# Antibody Fv design against Ridgeia piscesae extracellular globin

Target, the extracellular globin of Ridgeia piscesae: MQLFITVLACVLAAANAESSVCCSYGDSRVVMAQWDAVFTASNGGKVTTGYALFSRLFELAPGAKDLFSRVNVGDMRSPQFSAQMVRVMTGLDLALNALADQPLLESLTGHMAAQHAARPGVTVDGFRMMEQSIMEIMPQLIDNFNPDAWSNCLHGVIDGISNGLS

Starting Fv, with heavy (HC) and light (LC) chains each numbered sequentially: VH: EVKLVESGGGLVKPGGSLKLSCAASGFDSDMHDLSWVRQTADKRLEWVASIDSDGSATYSGSVKGRFTISRDIARNILYLQMSSLRSEDTAMYYCARQGFVLNNFDYWGQGTLVTVSA VL: DVVVTQTPLSLPVSLGDQASISCRSSQSVVDSDGRNLLEWYLQKPGQSPKLLIYKASIRYSGVPDRFSGSGSGTDFTLKISRVEAEDLGVYYCFQSNYYPFTFGGGTKLEIK

The two are predicted to dock like this:
Amino acid sequence: MQLFITVLACVLAAANAESSVCCSYGDSRVVMAQWDAVFTASNGGKVTTGYALFSRLFELAPGAKDLFSRVNVGDMRSPQFSAQMVRVMTGLDLALNALADQPLLESLTGHMAAQHAARPGVTVDGFRMMEQSIMEIMPQLIDNFNPDAWSNCLHGVIDGISNGLS
Amino acid sequence: EVKLVESGGGLVKPGGSLKLSCAASGFDSDMHDLSWVRQTADKRLEWVASIDSDGSATYSGSVKGRFTISRDIARNILYLQMSSLRSEDTAMYYCARQGFVLNNFDYWGQGTLVTVSA
Amino acid sequence: DVVVTQTPLSLPVSLGDQASISCRSSQSVVDSDGRNLLEWYLQKPGQSPKLLIYKASIRYSGVPDRFSGSGSGTDFTLKISRVEAEDLGVYYCFQSNYYPFTFGGGTKLEIK
């Protein structure tokens, strides 16, 4: 019953639009490959990419900095903030590598949602601004960026992680 | 919000000097290449100079040797020192931020007018 | 220097029309990674230029999908599928592959 409902929701969403909410197997493979090229890049790709994503997030949502005061967000090059950027990038990597395994993805994003629900000040709007940051930065880093695949797959990941937030 | 505010424009005689400033806010300016771009009265745009995150400067041929781009990282200010000014240097001078990984100009200031006239 | 030539210099249109602007560079603007380093800017009356398109075809954040860029190498086109009043102004193409970076001469999109 749970599996049937999940499959039906994806089919219905695909019928309504270029499926910005439904991540096909083909889309998932494109996103995983394009992400892996960025995430595994040499010369500190995780830190450099994380810096770009968080810099843009804080331009879009300056209040989000308050969520990172314990990791020295005032100095984004500090070891404390660099470690936080790597942790977030690793969490995103885990979710994106589960795109082709729906039960695993639901387990990972559900766990992340529970972790975030326990934190004051974490909101759906904050995750929407992170989604926007990702969609703005990835085309700059990826040679043949596929906007439809990323939109289709990323939105569902962000929805899953932000589930239950205000 | 990302913001760039130019100042220091004015009227100057040929051969004179002028220093432009651009106050940057809402982002960490030493992680971006920053540029000066000018627009003449006929609406043509000309790239003038850029400074990269390491402090290395590049100039257009029309200003090389006469203009110096620099920045104060602590204050988030970009400068353009202009010397040996000519009437052809009359323009609106824009400060522009380059994208994190590309040389496009994703944010522009409102500009400061420089008029070089006898 | 890379010469960037825009045509037309003036493009009178009616609202709702399709508009097409051509940009040609004197040499290829493809970088060593295969990217077309060609951008489009719009300067509305009384405003600074604003980025519309980068890498020849990628819309900047917030740019409506009626704007599309195409082309590679030396020949590029900006299309507006249905012109709206807010689209009026001067359009510039720009190459960022070679120093000095160079702009096209501009194309004024105006009501006929």
């Amino acid at each position: 019953m749970q599996l049937f409902i999940t499959v039906l929701a994806c089919v219905l969403a695909a019928a309504n639009a270029e499926s910005s909410v439904c991540c096909s197997y083909g889309d998932s493979r494109v996103v995983m490959a394009q992400w892996d090229a960025v995430f595994t890049a040499s010369n500190g790709g995780k830190v450099t990419t994380g810096y770009a994503l968080f810099s843009r997030l804080f331009e879009l949502a300056p209040g989000a900095k308050d969520l990172f005061s314990r990791v020295n967000v005032g100095d984004m090059r500090s070891p404390q903030f660099s470690a936080q950027m790597v942790r977030v990038m690793t969490g995103l990597d885990l979710a994106l590598n589960a795109l082709a395994d729906q039960p695993l993805l639901e387990s990972l994003t559900g766990h992340m949602a529970a972790q975030h629900a326990a934190r004051p000040g974490v909101t759906v709007d904050g995750f929407r601004m992170m989604e926007q940051s990702i969609m703005e930065i990835m085309p700059q880093l990826i040679d043949n960026f596929n906007p439809d695949a990323w939109s289709n797959c990323l939105h569902g990941v962000i929805d899953g992680i932000s589930n239950g937030l205000s | 919000e990302v913001k760039l505010v130019e100042s220091g424009g004015g009227l100057v005689k040929p051969g004179g000097s002028l220093k432009l400033s651009c106050a940057a806010s809402g982002f960490d300016s030493d992680m971006h290449d920053l540029s000066w771009v000018r627009q003449t009265a006929d609406k043509r745009l000309e790239w003038v100079a850029s400074i990269d995150s390491d402090g290395s400067a590049t100039y257009s041929g029309s200003v090389k040797g006469r203009f110096t781009i620099s920045r104060d990282i602590a204050r988030n200010i970009l400068y353009l020192q202009m010397s040996s000014l000519r009437s052809e240097d009359t323009a609106m001078y824009y400060c522009a931020r380059q994208g994190f990984v590309l040389n496009n100009f994703d944010y522009w200031g409102q500009g400061t007018l420089v008029t070089v006239s006898a | 220097d890379v010469v960037v030539t825009q045509t037309p210099l003036s493009l009178p249109v009616s609202l709702g029309d399709q508009a097409s602007i051509s940009c040609r560079s004197s040499q290829s603007v493809v970088d060593s990674d295969g990217r077309n380093l060609l951008e489009w800017y719009l300067q509305k009356p009384g405003q600074s230029p604003k980025l519309l398109i980068y890498k020849a075809s990628i819309r900047y954040s917030g740019v409506p999908d009626r704007f599309s860029g195409s082309g590679s190498g030396t020949d590029f086109t900006l299309k507006i599928s249905r012109v709206e009043a807010e689209d009026l102004g001067v359009y510039y193409c720009f190459q960022s592959n070679y120093y000095p970076f160079t702009f096209g001469g501009g194309t004024k999109l105006e009501i006929k």

All structures and binding effects here are computed, not measured, and may be mistaken.

## CDR-L2 and the HC contacts

The first variant pairs HC L102I with LC S61R, and predicted binding deteriorates relative to the starting design, our initial reference. There, L102 in CDR-H3 rests against target Q140, and S61 in CDR-L2 hydrogen-bonds to target E136. Arginine complements that acid in charge but may be too long. The variant has no reliable pose, so such explanations are inferences.

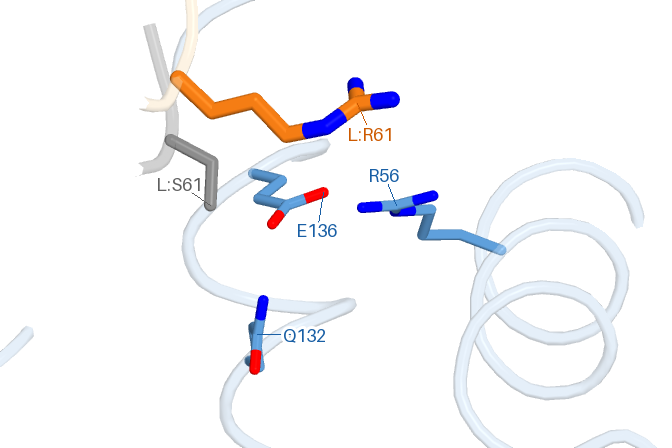
LC S61R near target R56, Q132 and E136, with the old side chain gray, the new one orange and target residues blue. Dashes in these pictures mark polar contacts in a single prediction; the text follows the consensus of the predictions, so the two can differ.

With HC G26S and LC I58R, the modelled binder holds the target far less firmly. The original residues only graze the target, G26 at E59 and I58 at P139, and the variant cannot be placed with confidence. Such faint contacts do not explain the drop.

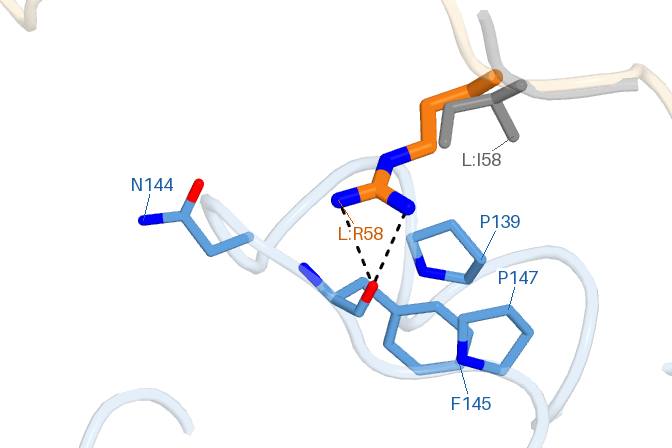
LC I58R near target P139, N144, F145 and P147.

HC F27H with LC S61D, compared with the reference, is predicted to reduce affinity sharply, leaving the pose uncertain. Histidine offers a smaller, more polar ring where F27 leans on target E59. Aspartate replaces the hydrogen-bonding serine beside target E136, where like charges could repel.

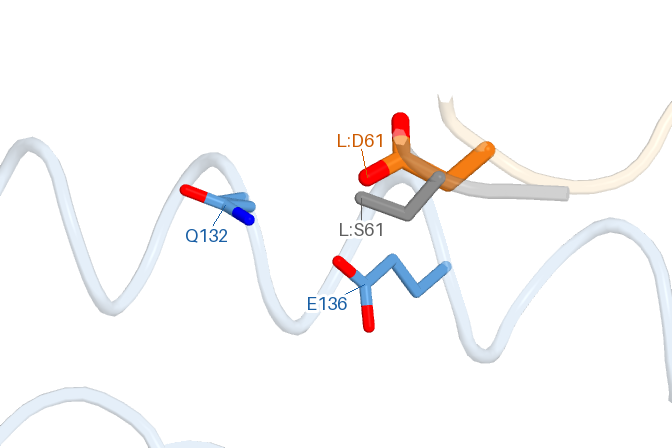
LC S61D beside target Q132 and E136.

Swapping in HC D28P and HC L102F greatly weakens predicted affinity. No dependable pose emerges. Proline cannot make D28's side-chain hydrogen bond to target Y51 and restricts the CDR-H1 backbone, while phenylalanine may crowd the spot where L102 meets target Q140.

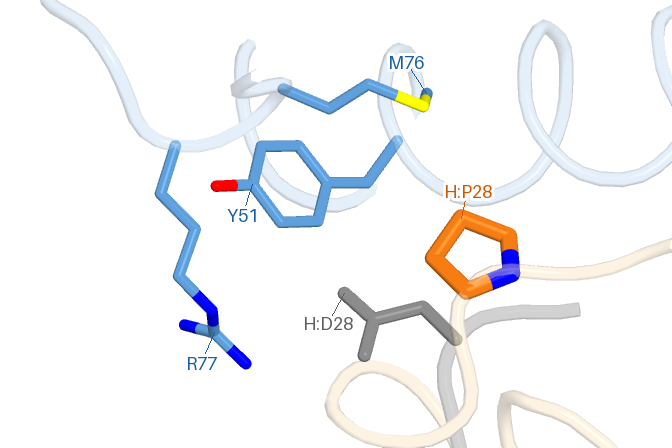
HC D28P near target Y51, M76 and R77.

HC R97T with LC Y54W is strongly unfavorable for modelled binding, and the docking is unresolved. Threonine is too short and lacks the charge for R97's salt bridge to target E59. Tryptophan enlarges a framework ring that already lies against target Q140. Either could account for the loss.

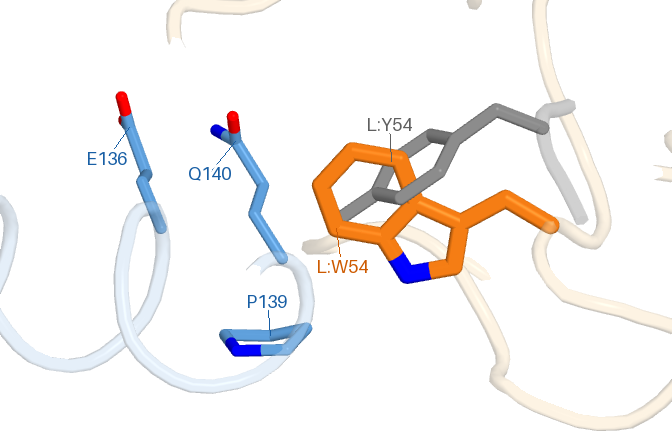
LC Y54W beside target E136, P139 and Q140.

For HC Y107F with LC S61R, predicted binding deteriorates. Phenylalanine lacks the hydroxyl that presumably makes Y107's hydrogen bond to target R56, and arginine again displaces the serine at target E136. Without a trustworthy pose, neither swap can be singled out.

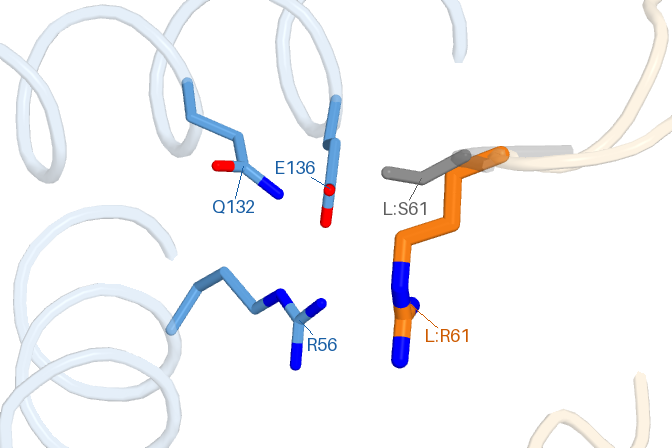
LC S61R among target R56, Q132 and E136.

## CDR-H3 and the surrounding loops

With HC F100P and HC V101I, the binder is predicted to hold the target more firmly, and this variant becomes the reference. F100 lies against target Y51 and A52, whereas proline keeps only A52. Isoleucine retains valine's contacts with target Q140 and L141. Its extra carbon may fill that space better, or proline may steady the loop.

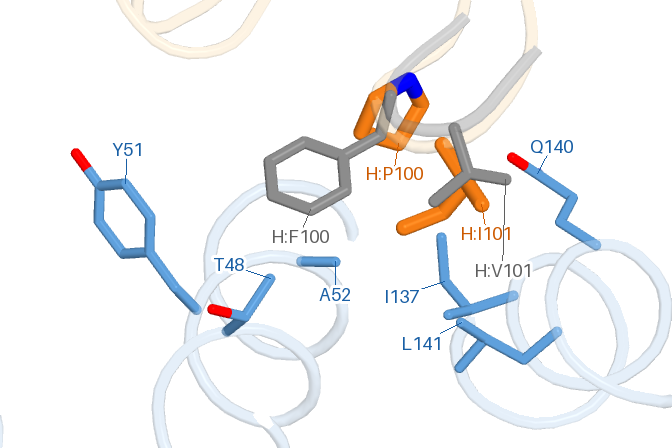
HC F100P and V101I near target T48, Y51, A52, I137, Q140 and L141.

HC L102V with LC G34Q is expected to reduce affinity. Valine still meets target Q140, and glutamine, like the glycine before it, only brushes target D143. The unchanged partners leave the result unexplained, though shorter valine may cover Q140 less well.

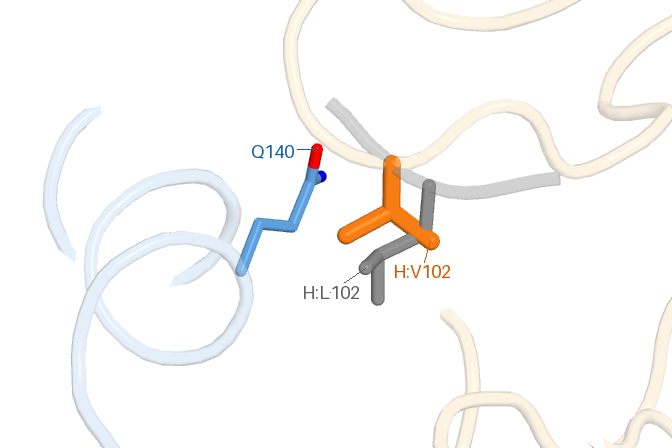
HC L102V beside target Q140.

The swaps HC F27R and HC H32N weaken computed affinity severely, with no convincing pose. In the reference, F27 rests on target E59 and H32 just reaches it. Arginine could pair with that acid, but HC R97 already does, and the phenyl ring may matter more for packing and loop shape.

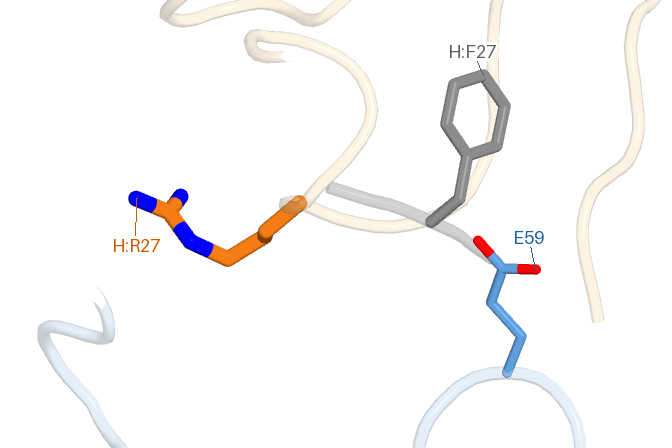
HC F27R near target E59, with the variant overlaid on the reference pose.

HC L102F with HC Y107M is highly unfavorable for predicted binding, and the arrangement of the complex is unclear. Phenylalanine again puts a rigid ring where leucine meets target Q140. Methionine gives up both the ring and the hydroxyl of the tyrosine that hydrogen-bonds to target R56.

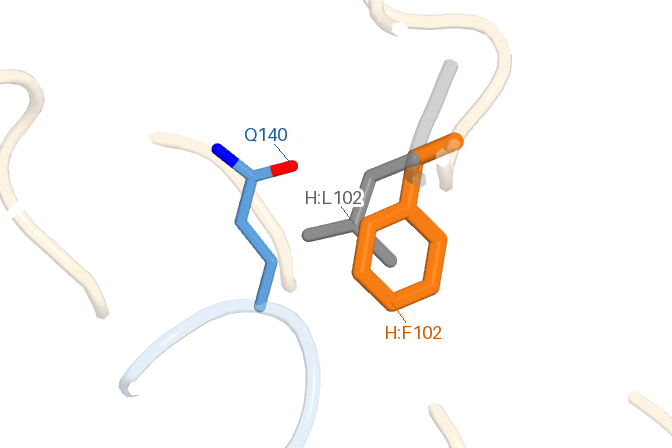
HC L102F beside target Q140.

For LC R35K with LC Y54G, modelled binding deteriorates steeply and no firm pose is found. R35 only skims target Q140, and lysine keeps its charge. Glycine removes the whole ring that covers target P139 and Q140, making it the likelier cause, though it is not tested alone.

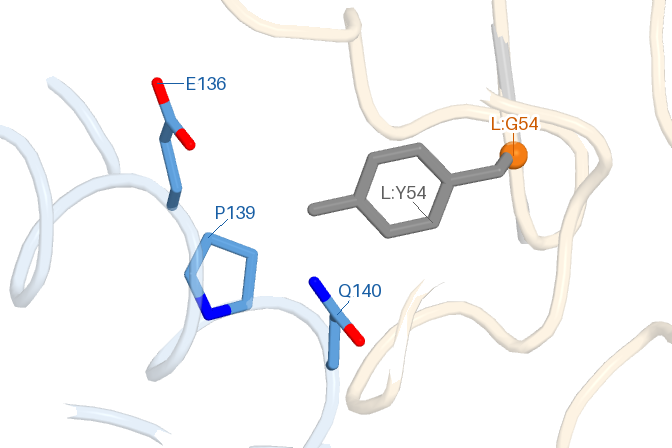
LC Y54G near target E136, P139 and Q140, with the variant superposed on the reference pose.

With HC I101S and LC S61R, the predicted hold on the target is much weaker and the pose is in doubt. Small, polar serine probably cannot replace isoleucine against target Q140 and L141. LC S61, the partner of target E136, has now been replaced in several losing variants, always alongside another swap.

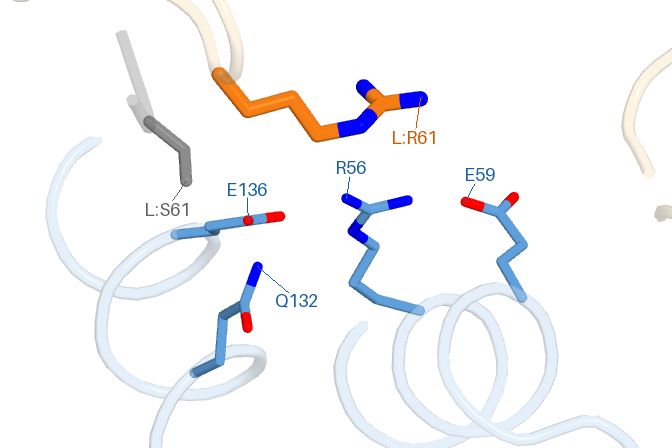
LC S61R near target R56, E59, Q132 and E136.

## Where CDR-H1 meets CDR-H3

HC H32F with HC P100I is predicted to enhance affinity, and both swaps enter the reference. H32 hardly reaches target E59, whereas phenylalanine settles against target S55. Isoleucine keeps proline's contact with target A52 and regains Y51. Elsewhere, HC D28 gains a salt bridge to target K65 and contact with target M76, while LC K55 now lies against target Q140. Fuller nonpolar packing on the helix may seat the whole Fv better.

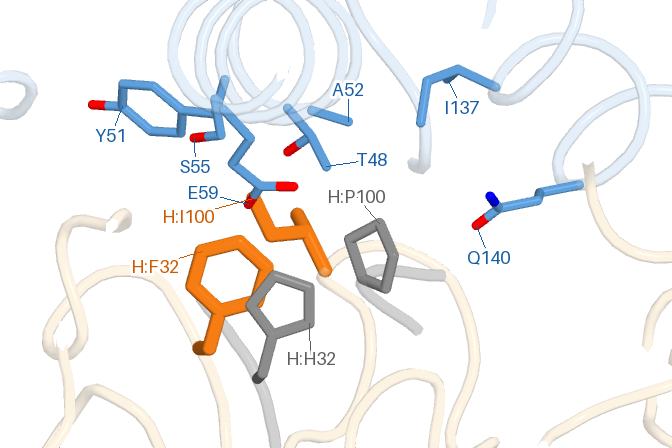
HC P100I and H32F near target T48, Y51, A52, S55, E59, I137 and Q140.

Adding HC D33A and HC N104M improves computed affinity, and both are carried forward. Neither original residue has a stable target contact, nor does the new alanine, but methionine reaches target Q140. Its long, flexible side chain plausibly extends the packing there, although removing the charge at HC 33 could also help indirectly.

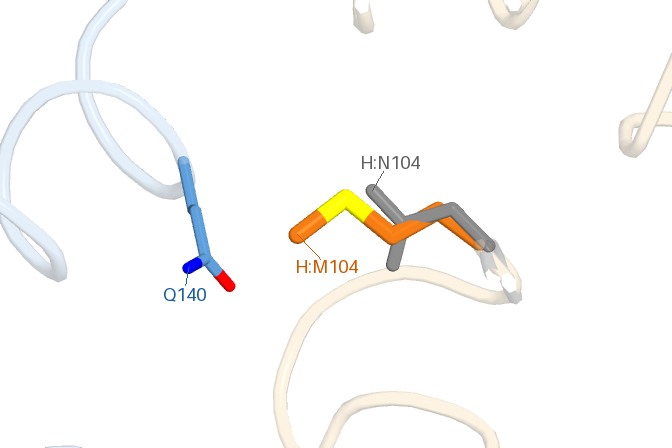
HC N104M beside target Q140.

## CDR-H2 and the CDR-H1 and CDR-H3 contacts

HC S29F with HC S56N is about neutral for predicted binding, so the reference stays. Neither position engages the target steadily before or after. A salt bridge appears between HC D54 and target R77, without a clear net benefit.

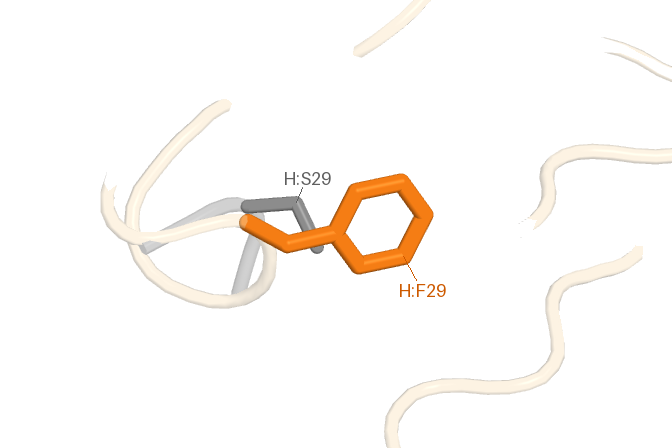
HC S29F, with no target residue close enough to draw.

For HC S53D with LC S96T, modelled binding is essentially unchanged, and neither swap is kept. S53 in CDR-H2 hydrogen-bonds to target R77, and aspartate turns this into a salt bridge. The cost of stripping water from the charges may offset their attraction. LC 96 has no lasting target contact either way.

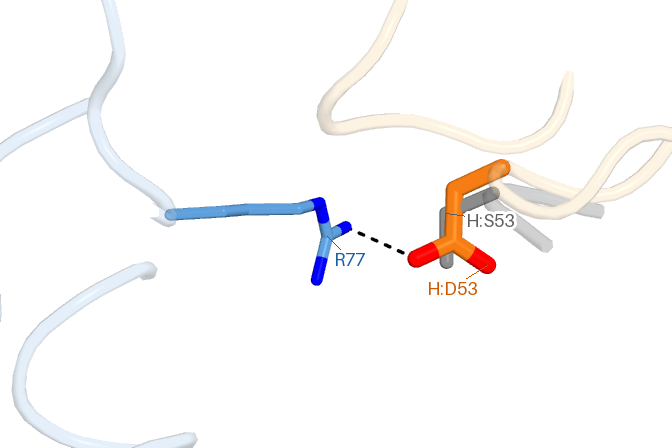
HC S53D beside target R77.

With HC F32L and HC L102R, the binder is predicted to grip far less firmly, and its position becomes uncertain. Leucine lacks the flat ring that lies on target S55. Arginine brings a long, charged side chain to a spot where leucine offers target Q140 a nonpolar surface.

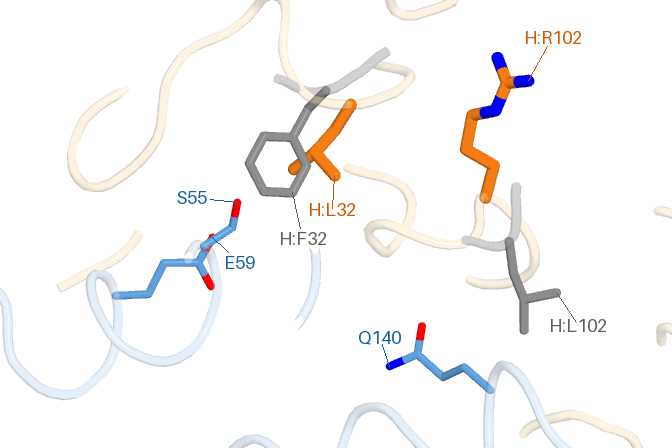
HC F32L and L102R near target S55, E59 and Q140.

## What the predictions favor

The best design carries HC H32F, D33A, F100I, V101I and N104M with the LC unchanged. It has a confidently modelled interface and far better predicted binding than the start.

Final sequence: VH: EVKLVESGGGLVKPGGSLKLSCAASGFDSDMFALSWVRQTADKRLEWVASIDSDGSATYSGSVKGRFTISRDIARNILYLQMSSLRSEDTAMYYCARQGIILNMFDYWGQGTLVTVSA VL: DVVVTQTPLSLPVSLGDQASISCRSSQSVVDSDGRNLLEWYLQKPGQSPKLLIYKASIRYSGVPDRFSGSGSGTDFTLKISRVEAEDLGVYYCFQSNYYPFTFGGGTKLEIK

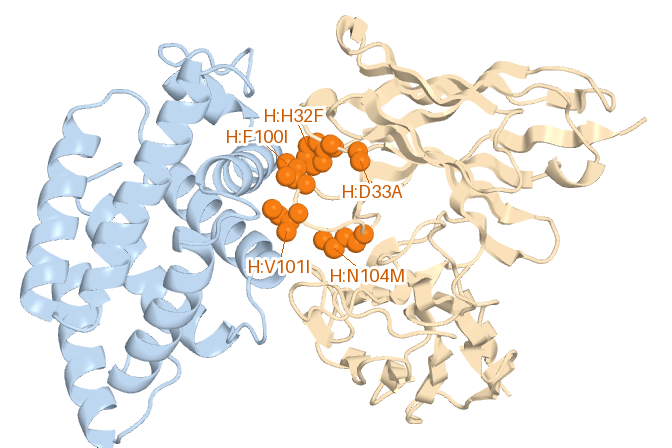
The final complex, with the target pale blue, the binder pale orange and side chains that differ from the start as orange spheres.

Because swaps come in pairs, preferences at single positions remain inferences. The predictions favor nonpolar packing on two helical patches. Target Y51, A52 and S55 take HC M31, I100 and the ring of F32. Target P139, Q140 and L141 take the aliphatic HC I101, L102 and M104, together with the ring of LC Y54.

Around these patches, the favored design keeps HC R97 and F27 at target E59, HC Y107 at target R56, and HC D28 at target K65. LC S61 hydrogen-bonds to target E136, and LC K55 to the backbone of target P139 and I142. Serine or aspartate at HC 53 appears to serve target R77 about equally.

The predictions argue against replacing leucine at HC 102 or phenylalanine at HC 27, putting a charge at LC 61, or a small polar residue at HC 101. Variants that alter HC R97, HC Y107 or LC Y54 also fare worse. Extra salt bridges to target R77 bring no evident gain, whereas every improving variant adds nonpolar bulk at a CDR-H3 position that faces the target.